Substitutions in a minibinder against a Micrococcaceae DUF3846 protein

The target is a DUF3846 domain-containing protein from Micrococcaceae: MKQKVLALIVPARISSPIGLEWIGYGLDLRQKLVKGNVGTINGRGWHVFLNDEAEFIPLPLNPRAEVLIREAGLQVEDTISGDAIFLGHASNGEDTCVPEHLLTMAERLFETRLAA

The starting design is a 90-residue minibinder: NNSESDEGDTPEQIKRKIKRDKSYAKQYLNVIEELHSQGSSIELLLLLFKTQIEIYKSIYNGSVSKIRKKVLKALIKKLKKVQKQYKKLQ

Here is the predicted structure of the unmutated complex.
Amino acid sequence: MKQKVLALIVPARISSPIGLEWIGYGLDLRQKLVKGNVGTINGRGWHVFLNDEAEFIPLPLNPRAEVLIREAGLQVEDTISGDAIFLGHASNGEDTCVPEHLLTMAERLFETRLAA
Amino acid sequence: NNSESDEGDTPEQIKRKIKRDKSYAKQYLNVIEELHSQGSSIELLLLLFKTQIEIYKSIYNGSVSKIRKKVLKALIKKLKKVQKQYKKLQ
């Protein structure tokens, strides 16, 4: 029986609100969410799933994800494109629920309230 | 090397990066305008400008072709000009 983890979803399309989703374990689910091959950016205790073909396929920019990643302390030198899925990342390599500090930051930055 | 480096790129690959740079700047300005119309704070909008300007500056200071540097410099100047307009709304 595979466990679900709580993910923070930051769509590239700004008309689509940021939100929380319980997602299942598995690469194919993450590929579906990013609509392609999965790339990662790793923070301290968390990581972000992105479509890793942004260099070859013109995906829409994701400014909200860019701001969140940088405000969370990660100096990303590339643009962020496509939908972004934020999860926790334990030291043992397992995906965990998105840490609360990212949720608090997202609520403050984007002036919204997140509820699963 | 890094994905924004022009080292080893053909002229056609550099041209595509320039097209992408210009398109991204336009999309970014449209996103900011839409957020403003939805009532987002000026503080958030200024942070979005700062973020994109810093990304373009990082690319500009890297291993990129002369022609792409010229485009990036112009895009940074354009973003700063619009950012100044939003600063006046505070």

The site on the target combines nonpolar residues, including Ile14, Leu61, Pro63, Val67 and Phe110, with charged ones such as Glu55, Glu66, Arg70 and Glu71, and a loop running from Val76 to Ser81. The binder meets it with two helices, the loop between them and its N-terminal loop.

All structures and binding outcomes here are predictions, with no measurements behind them. Each variant makes one substitution in the best design so far and is compared with that design. A substitution is carried forward only if predicted binding improves.

Ser3, in the binder's N-terminal loop, hydrogen-bonds to target Asp78. Does aspartate in place of Ser3 affect binding? It doesn't appear to in the prediction, so serine stays. Asp3 makes no lasting contact with the target, which suggests that the serine's hydrogen bond is dispensable.

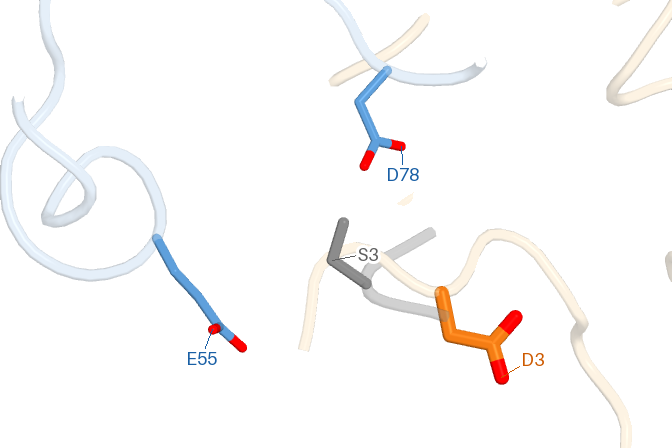
Aspartate in place of binder Ser3 near target Glu55 and Asp78, with the old side chain gray, the new one orange and target residues blue. Dashes in these pictures mark polar contacts in a single prediction; a bond that most other predictions lack is treated as absent in the text.

Next along the binder's loop, Glu4 holds its negative charge close to that of target Asp78. Does the variant with alanine in place of Glu4 bind more tightly than the best design so far? Yes, it is predicted to bind far more tightly, and alanine is carried forward. Ala4 rests against Asp78, while binder Glu54 and Ile55 gain packing on target Arg70 and Val76, respectively. Removing the repulsion probably lets the binder settle against this acidic loop.

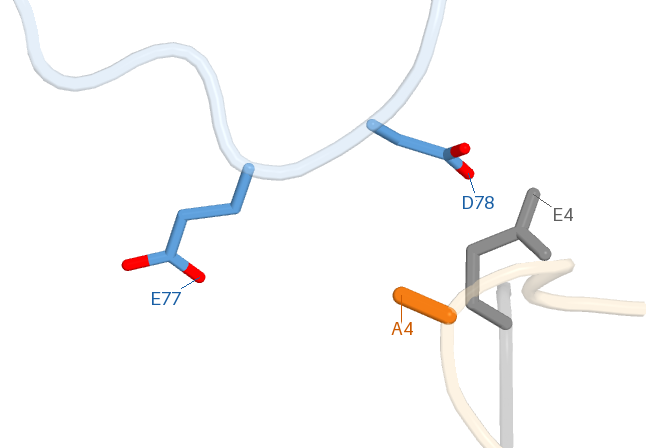
Alanine in place of binder Glu4, beside target Glu77 and Asp78.

On the binder's first helix, Tyr24 lies against target Leu61 and Thr79 and hydrogen-bonds to target Ser81. With asparagine in place of Tyr24, does the variant bind less or more avidly? More avidly, by the prediction, and Asn24 joins Ala4 in the best design so far. Asparagine keeps only the contact with Leu61, so the contacts alone do not explain the gain. The bulky ring may be an awkward fit here.

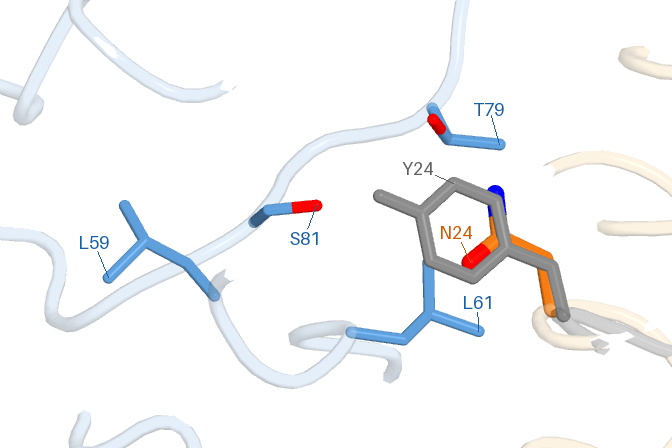
Asparagine in place of binder Tyr24, with target Leu59, Leu61, Thr79 and Ser81.

Ile55, on the binder's second helix, nestles among target Glu66, Val76, Asp78 and Thr79. Could threonine in place of Ile55 give the binder a tighter hold? No, the modelled hold is looser, and isoleucine stays. Thr55 hydrogen-bonds to target Glu66 and Arg70 and still touches Asp78 and Thr79, but no longer reaches Val76. Packing is also lost between binder Glu54 and target Arg70, and between binder Ser58 and target Glu77. The new hydrogen bonds apparently do not repay the loss of nonpolar contact.

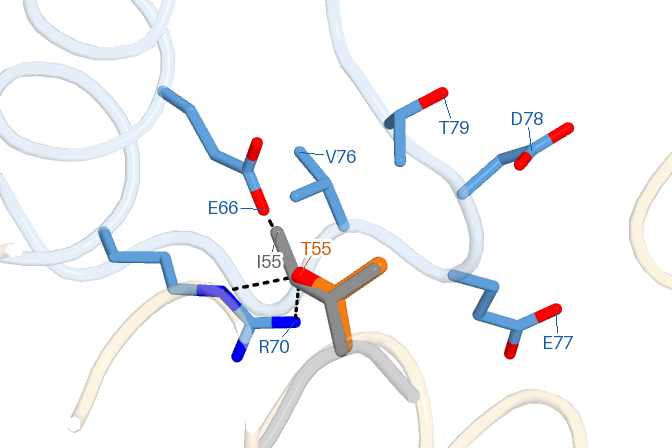
Threonine in place of binder Ile55, among target Glu66, Arg70 and Val76 through Thr79.

Leu47, also on the binder's second helix, touches target Val67 and Glu71. In the computational model, does lysine in place of Leu47 tighten or loosen the complex? Neither; the complex is about as tight as before, and leucine stays. Lys47 forms a salt bridge with Glu71, but leaves Val67 and comes near the positive charge of target Arg108. Some packing elsewhere disappears too, so gains and losses may cancel.

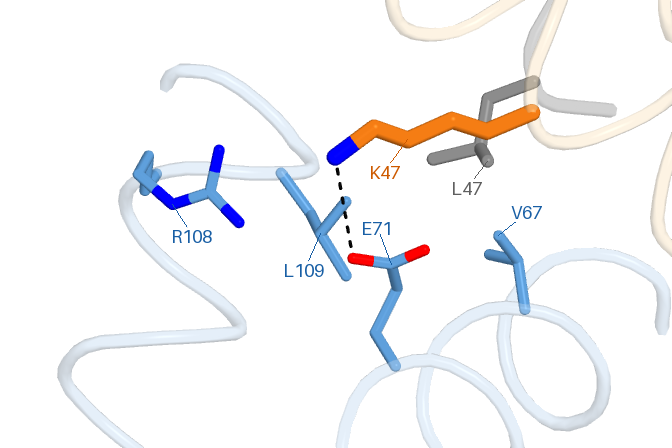
Lysine in place of binder Leu47, with target Val67, Glu71, Arg108 and Leu109.

A turn further along, binder Lys50 has no stable contact with the target. Does glutamate in place of Lys50 change how well the binder binds? Predicted binding hardly moves, so the substitution is not kept. Glu50 makes a salt bridge with target Arg70 and binder Tyr28 gains a hydrogen bond to target Glu66, while binder Leu47 loses touch with target Val67. The bridge may earn little because both charges give up some contact with water to pair.

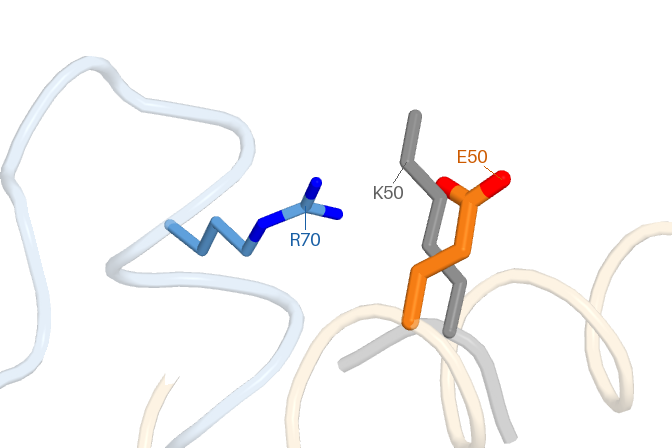
Glutamate in place of binder Lys50, near target Arg70.

Glu54, on the binder's second helix, leans on target Arg70 and forms a salt bridge with it. Does the variant with glutamine in place of Glu54 bind more tightly? No, it is expected to bind about as tightly, and glutamate stays. Gln54 hydrogen-bonds to Arg70, which may be an adequate replacement for the charge pair. Target Asp78 meanwhile loses its hydrogen bonds to binder Ser3 and Ala4 but gains contact with binder Ile59.

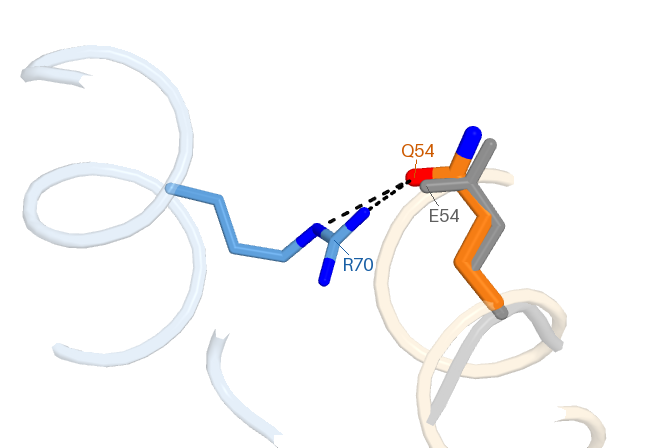
Glutamine in place of binder Glu54, beside target Arg70.

Thr51, on the same binder helix, sits against target Glu66, Val67 and Arg70. Is binding less or more avid with glutamine in place of Thr51? It is predicted to be far less avid, so threonine stays. Gln51 keeps those neighbours and adds hydrogen bonds to Glu66 and the backbone of Val67. Other hydrogen bonds appear elsewhere, but binder Ala4 loses its contacts with target Asp78, and binder Ser41 loses its side-chain hydrogen bond to target Glu111. The longer side chain probably lacks room and shifts the binder on the site.

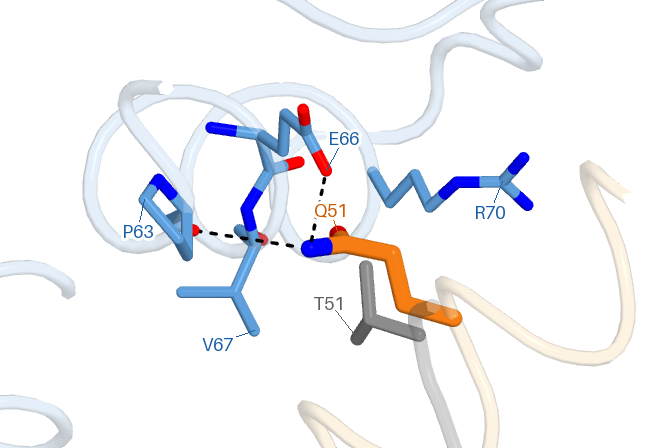
Glutamine in place of binder Thr51, with target Pro63, Glu66, Val67 and Arg70.

Gln27, on the binder's first helix, touches target Leu61 and hydrogen-bonds to its backbone. Could tryptophan in place of Gln27 strengthen the hold? No, the computed hold stays similar, and glutamine remains. Trp27 preserves both interactions and also reaches target Pro60. Binder Arg20 gains a hydrogen bond to the backbone of target Ala54, while binder Glu54 loses its packing against target Arg70. Either side chain seems able to do the job at Leu61.

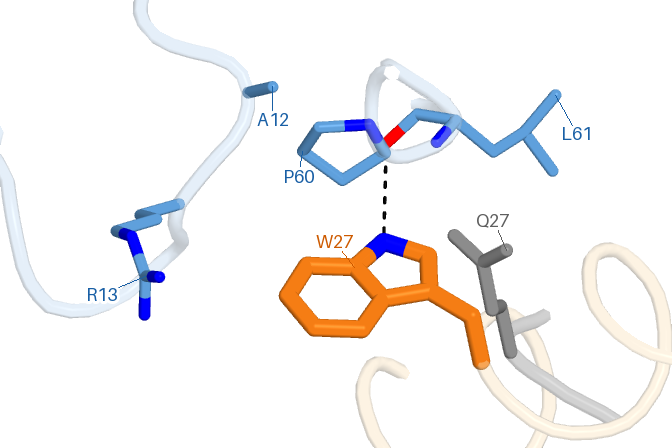
Tryptophan in place of binder Gln27, with target Ala12, Arg13, Pro60 and Leu61.

Ile59, on the binder's second helix, only grazes target Glu77 and Asp78. Does lysine in place of Ile59 tighten or loosen the modelled complex? It loosens the complex, and isoleucine stays. Lys59 lies against Asp78 and forms a salt bridge with it, but binder Ser3 and Ala4 lose their hydrogen bonds to that residue, and Ala4 loses its packing too. Lysine appears to displace the binder's own N-terminal loop from a shared partner.

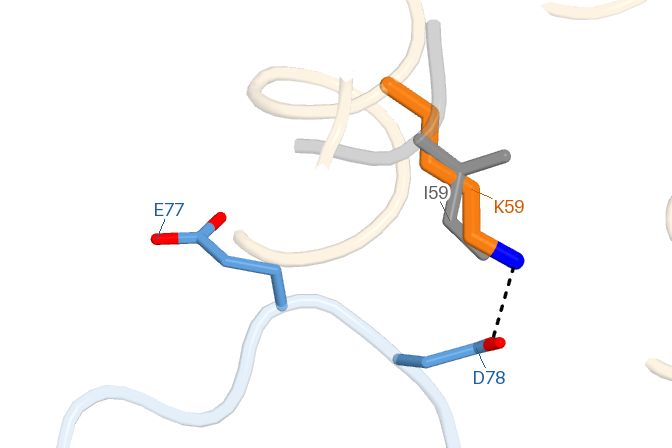
Lysine in place of binder Ile59, beside target Glu77 and Asp78.

Tyr28, on the binder's first helix, rests on target Leu61 and Pro63. Does phenylalanine in place of Tyr28 affect binding? It seems to: predicted binding improves, and Phe28 is carried forward with Ala4 and Asn24. The ring keeps the same partners, and binder Lys17 gains a salt bridge with target Glu55. Phenylalanine lacks only the hydroxyl, so a plausible reason is that it covers this nonpolar patch without drawing a polar group out of water.

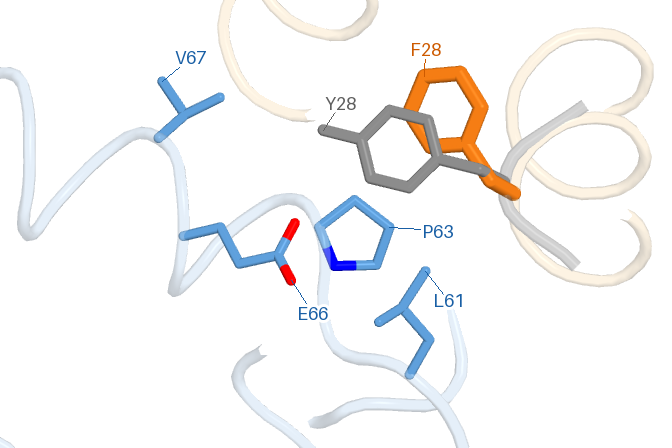
Phenylalanine in place of binder Tyr28, with target Leu61, Pro63, Glu66 and Val67.

Asn2, in the binder's N-terminal loop, has no regular partner on the target. Does the variant with tyrosine in place of Asn2 bind more tightly than the best design so far? No, about as tightly in the prediction, so asparagine stays. Tyr2 reaches target Gly39 and Ile41 and hydrogen-bonds to the backbone of target Thr40, while binder Ser3 loses its bond to target Asp78. Pinning down a flexible chain end may cost as much as the new contacts provide.

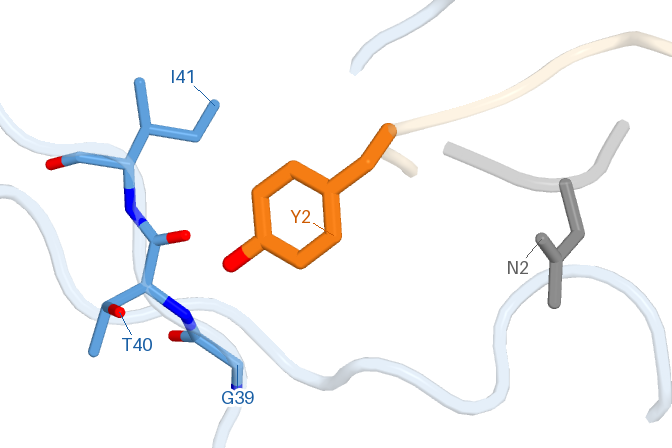
Tyrosine in place of binder Asn2 near target Gly39, Thr40 and Ile41, with the old binder laid onto the new pose.

Ser23, on the binder's first helix, makes no consistent contact with the target. With asparagine in place of Ser23, does the variant bind less or more avidly? About equally avidly, as modelled, and serine remains. Asn23 finds no partner either, which probably explains the indifference. Nearby, binder Asn24 gains a hydrogen bond to target Thr79, and binder Gln27 loses its packing against target Leu61.

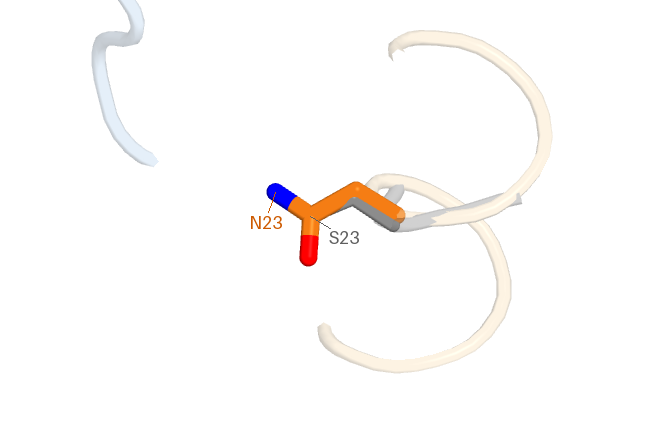
Asparagine in place of binder Ser23, with no target residue close enough to be drawn.

Ser58, on the binder's second helix, just brushes target Glu77. Could histidine in place of Ser58 give a tighter hold? No, the predicted hold is much the same, and serine stays. His58 makes fuller contact with Glu77, and binder Asn24 picks up a hydrogen bond to target Thr79. Leaning on a charged loop residue probably buries too little nonpolar surface to matter.

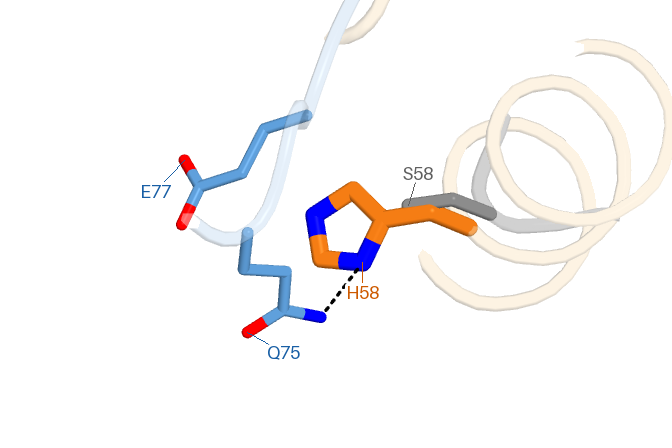
Histidine in place of binder Ser58, near target Gln75 and Glu77.

Ser40, in the loop between the binder's helices, makes only glancing contact with target Glu111. In the model, does methionine in place of Ser40 tighten or loosen the complex? Neither to any clear degree, so serine is kept. Met40 lies against target Phe110 and Glu111, and binder Ser58 hydrogen-bonds to the backbone of target Glu77, while the bridge from binder Lys17 to target Glu55 is lost. Extra contact at this edge of the site seems to be worth little.

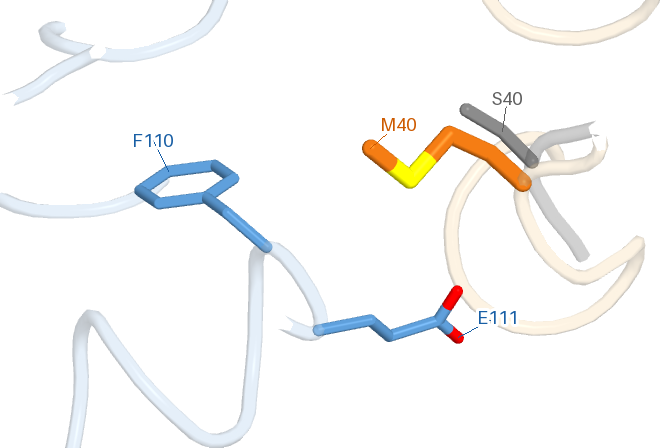
Methionine in place of binder Ser40, beside target Phe110 and Glu111.

Arg20, on the binder's first helix, lies along target Ala54 and Glu55 and hydrogen-bonds to their backbone. Does valine in place of Arg20 affect binding? It doesn't appear to in the prediction, and arginine stays. Val20 keeps no firm contact with the target, and the bridge from binder Lys17 to Glu55 disappears as well. These polar contacts seem to contribute little overall.

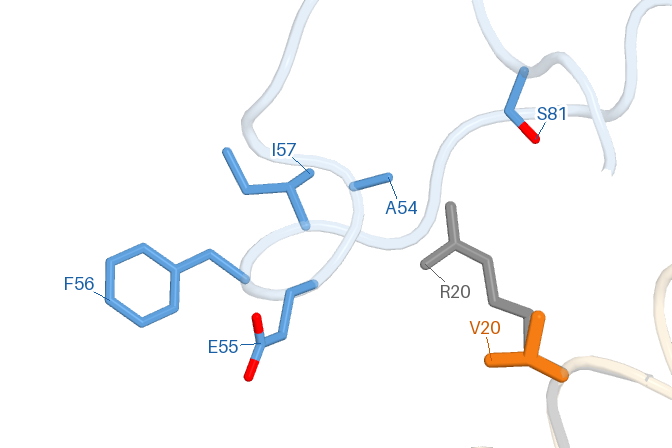
Valine in place of binder Arg20, with target Ala54, Glu55, Phe56, Ile57 and Ser81.

The best design overall carries Ala4, Asn24 and Phe28. Its interface is modelled with confidence, and it is predicted to bind far better than the starting design: NNSASDEGDTPEQIKRKIKRDKSNAKQFLNVIEELHSQGSSIELLLLLFKTQIEIYKSIYNGSVSKIRKKVLKALIKKLKKVQKQYKKLQ

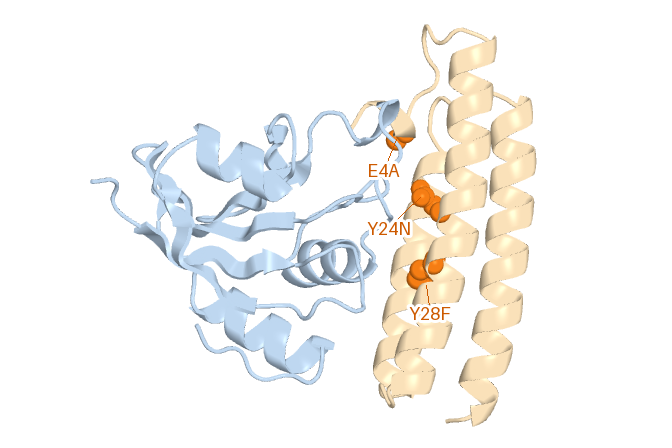
The whole final complex, with the target pale blue, the binder pale orange and the side chains that differ from the start as orange spheres.

Against this target, the predictions favor a nonpolar core with side chains of fitting size. On the binder's first helix, Phe28, Val31 and Leu35 cover the target patch formed by Leu61, Pro63 and Ile14. On the second, binder Leu44, Leu47 and Leu48 meet the surface around target Phe110, Val67 and Pro63. Of these binder positions only 28 and 47 are varied, so the case for the others rests on modelled contacts. Position 28 does better with phenylalanine than tyrosine, whereas 47 tolerates lysine. The predictions also prefer compact threonine to glutamine at binder position 51, nonpolar isoleucine to threonine at 55, and the smaller asparagine to tyrosine at 24.

Around target Asp78, they favor a small, uncharged residue at binder position 4 and isoleucine over lysine at 59. The things to avoid are an acidic side chain at 4, extra length at 51, a polar replacement at 55, and a side chain that competes with the binder's N-terminal loop for Asp78. Added hydrogen bonds, salt bridges and larger side chains at the rim do not by themselves improve predicted binding, so each new contact is best weighed against what it displaces.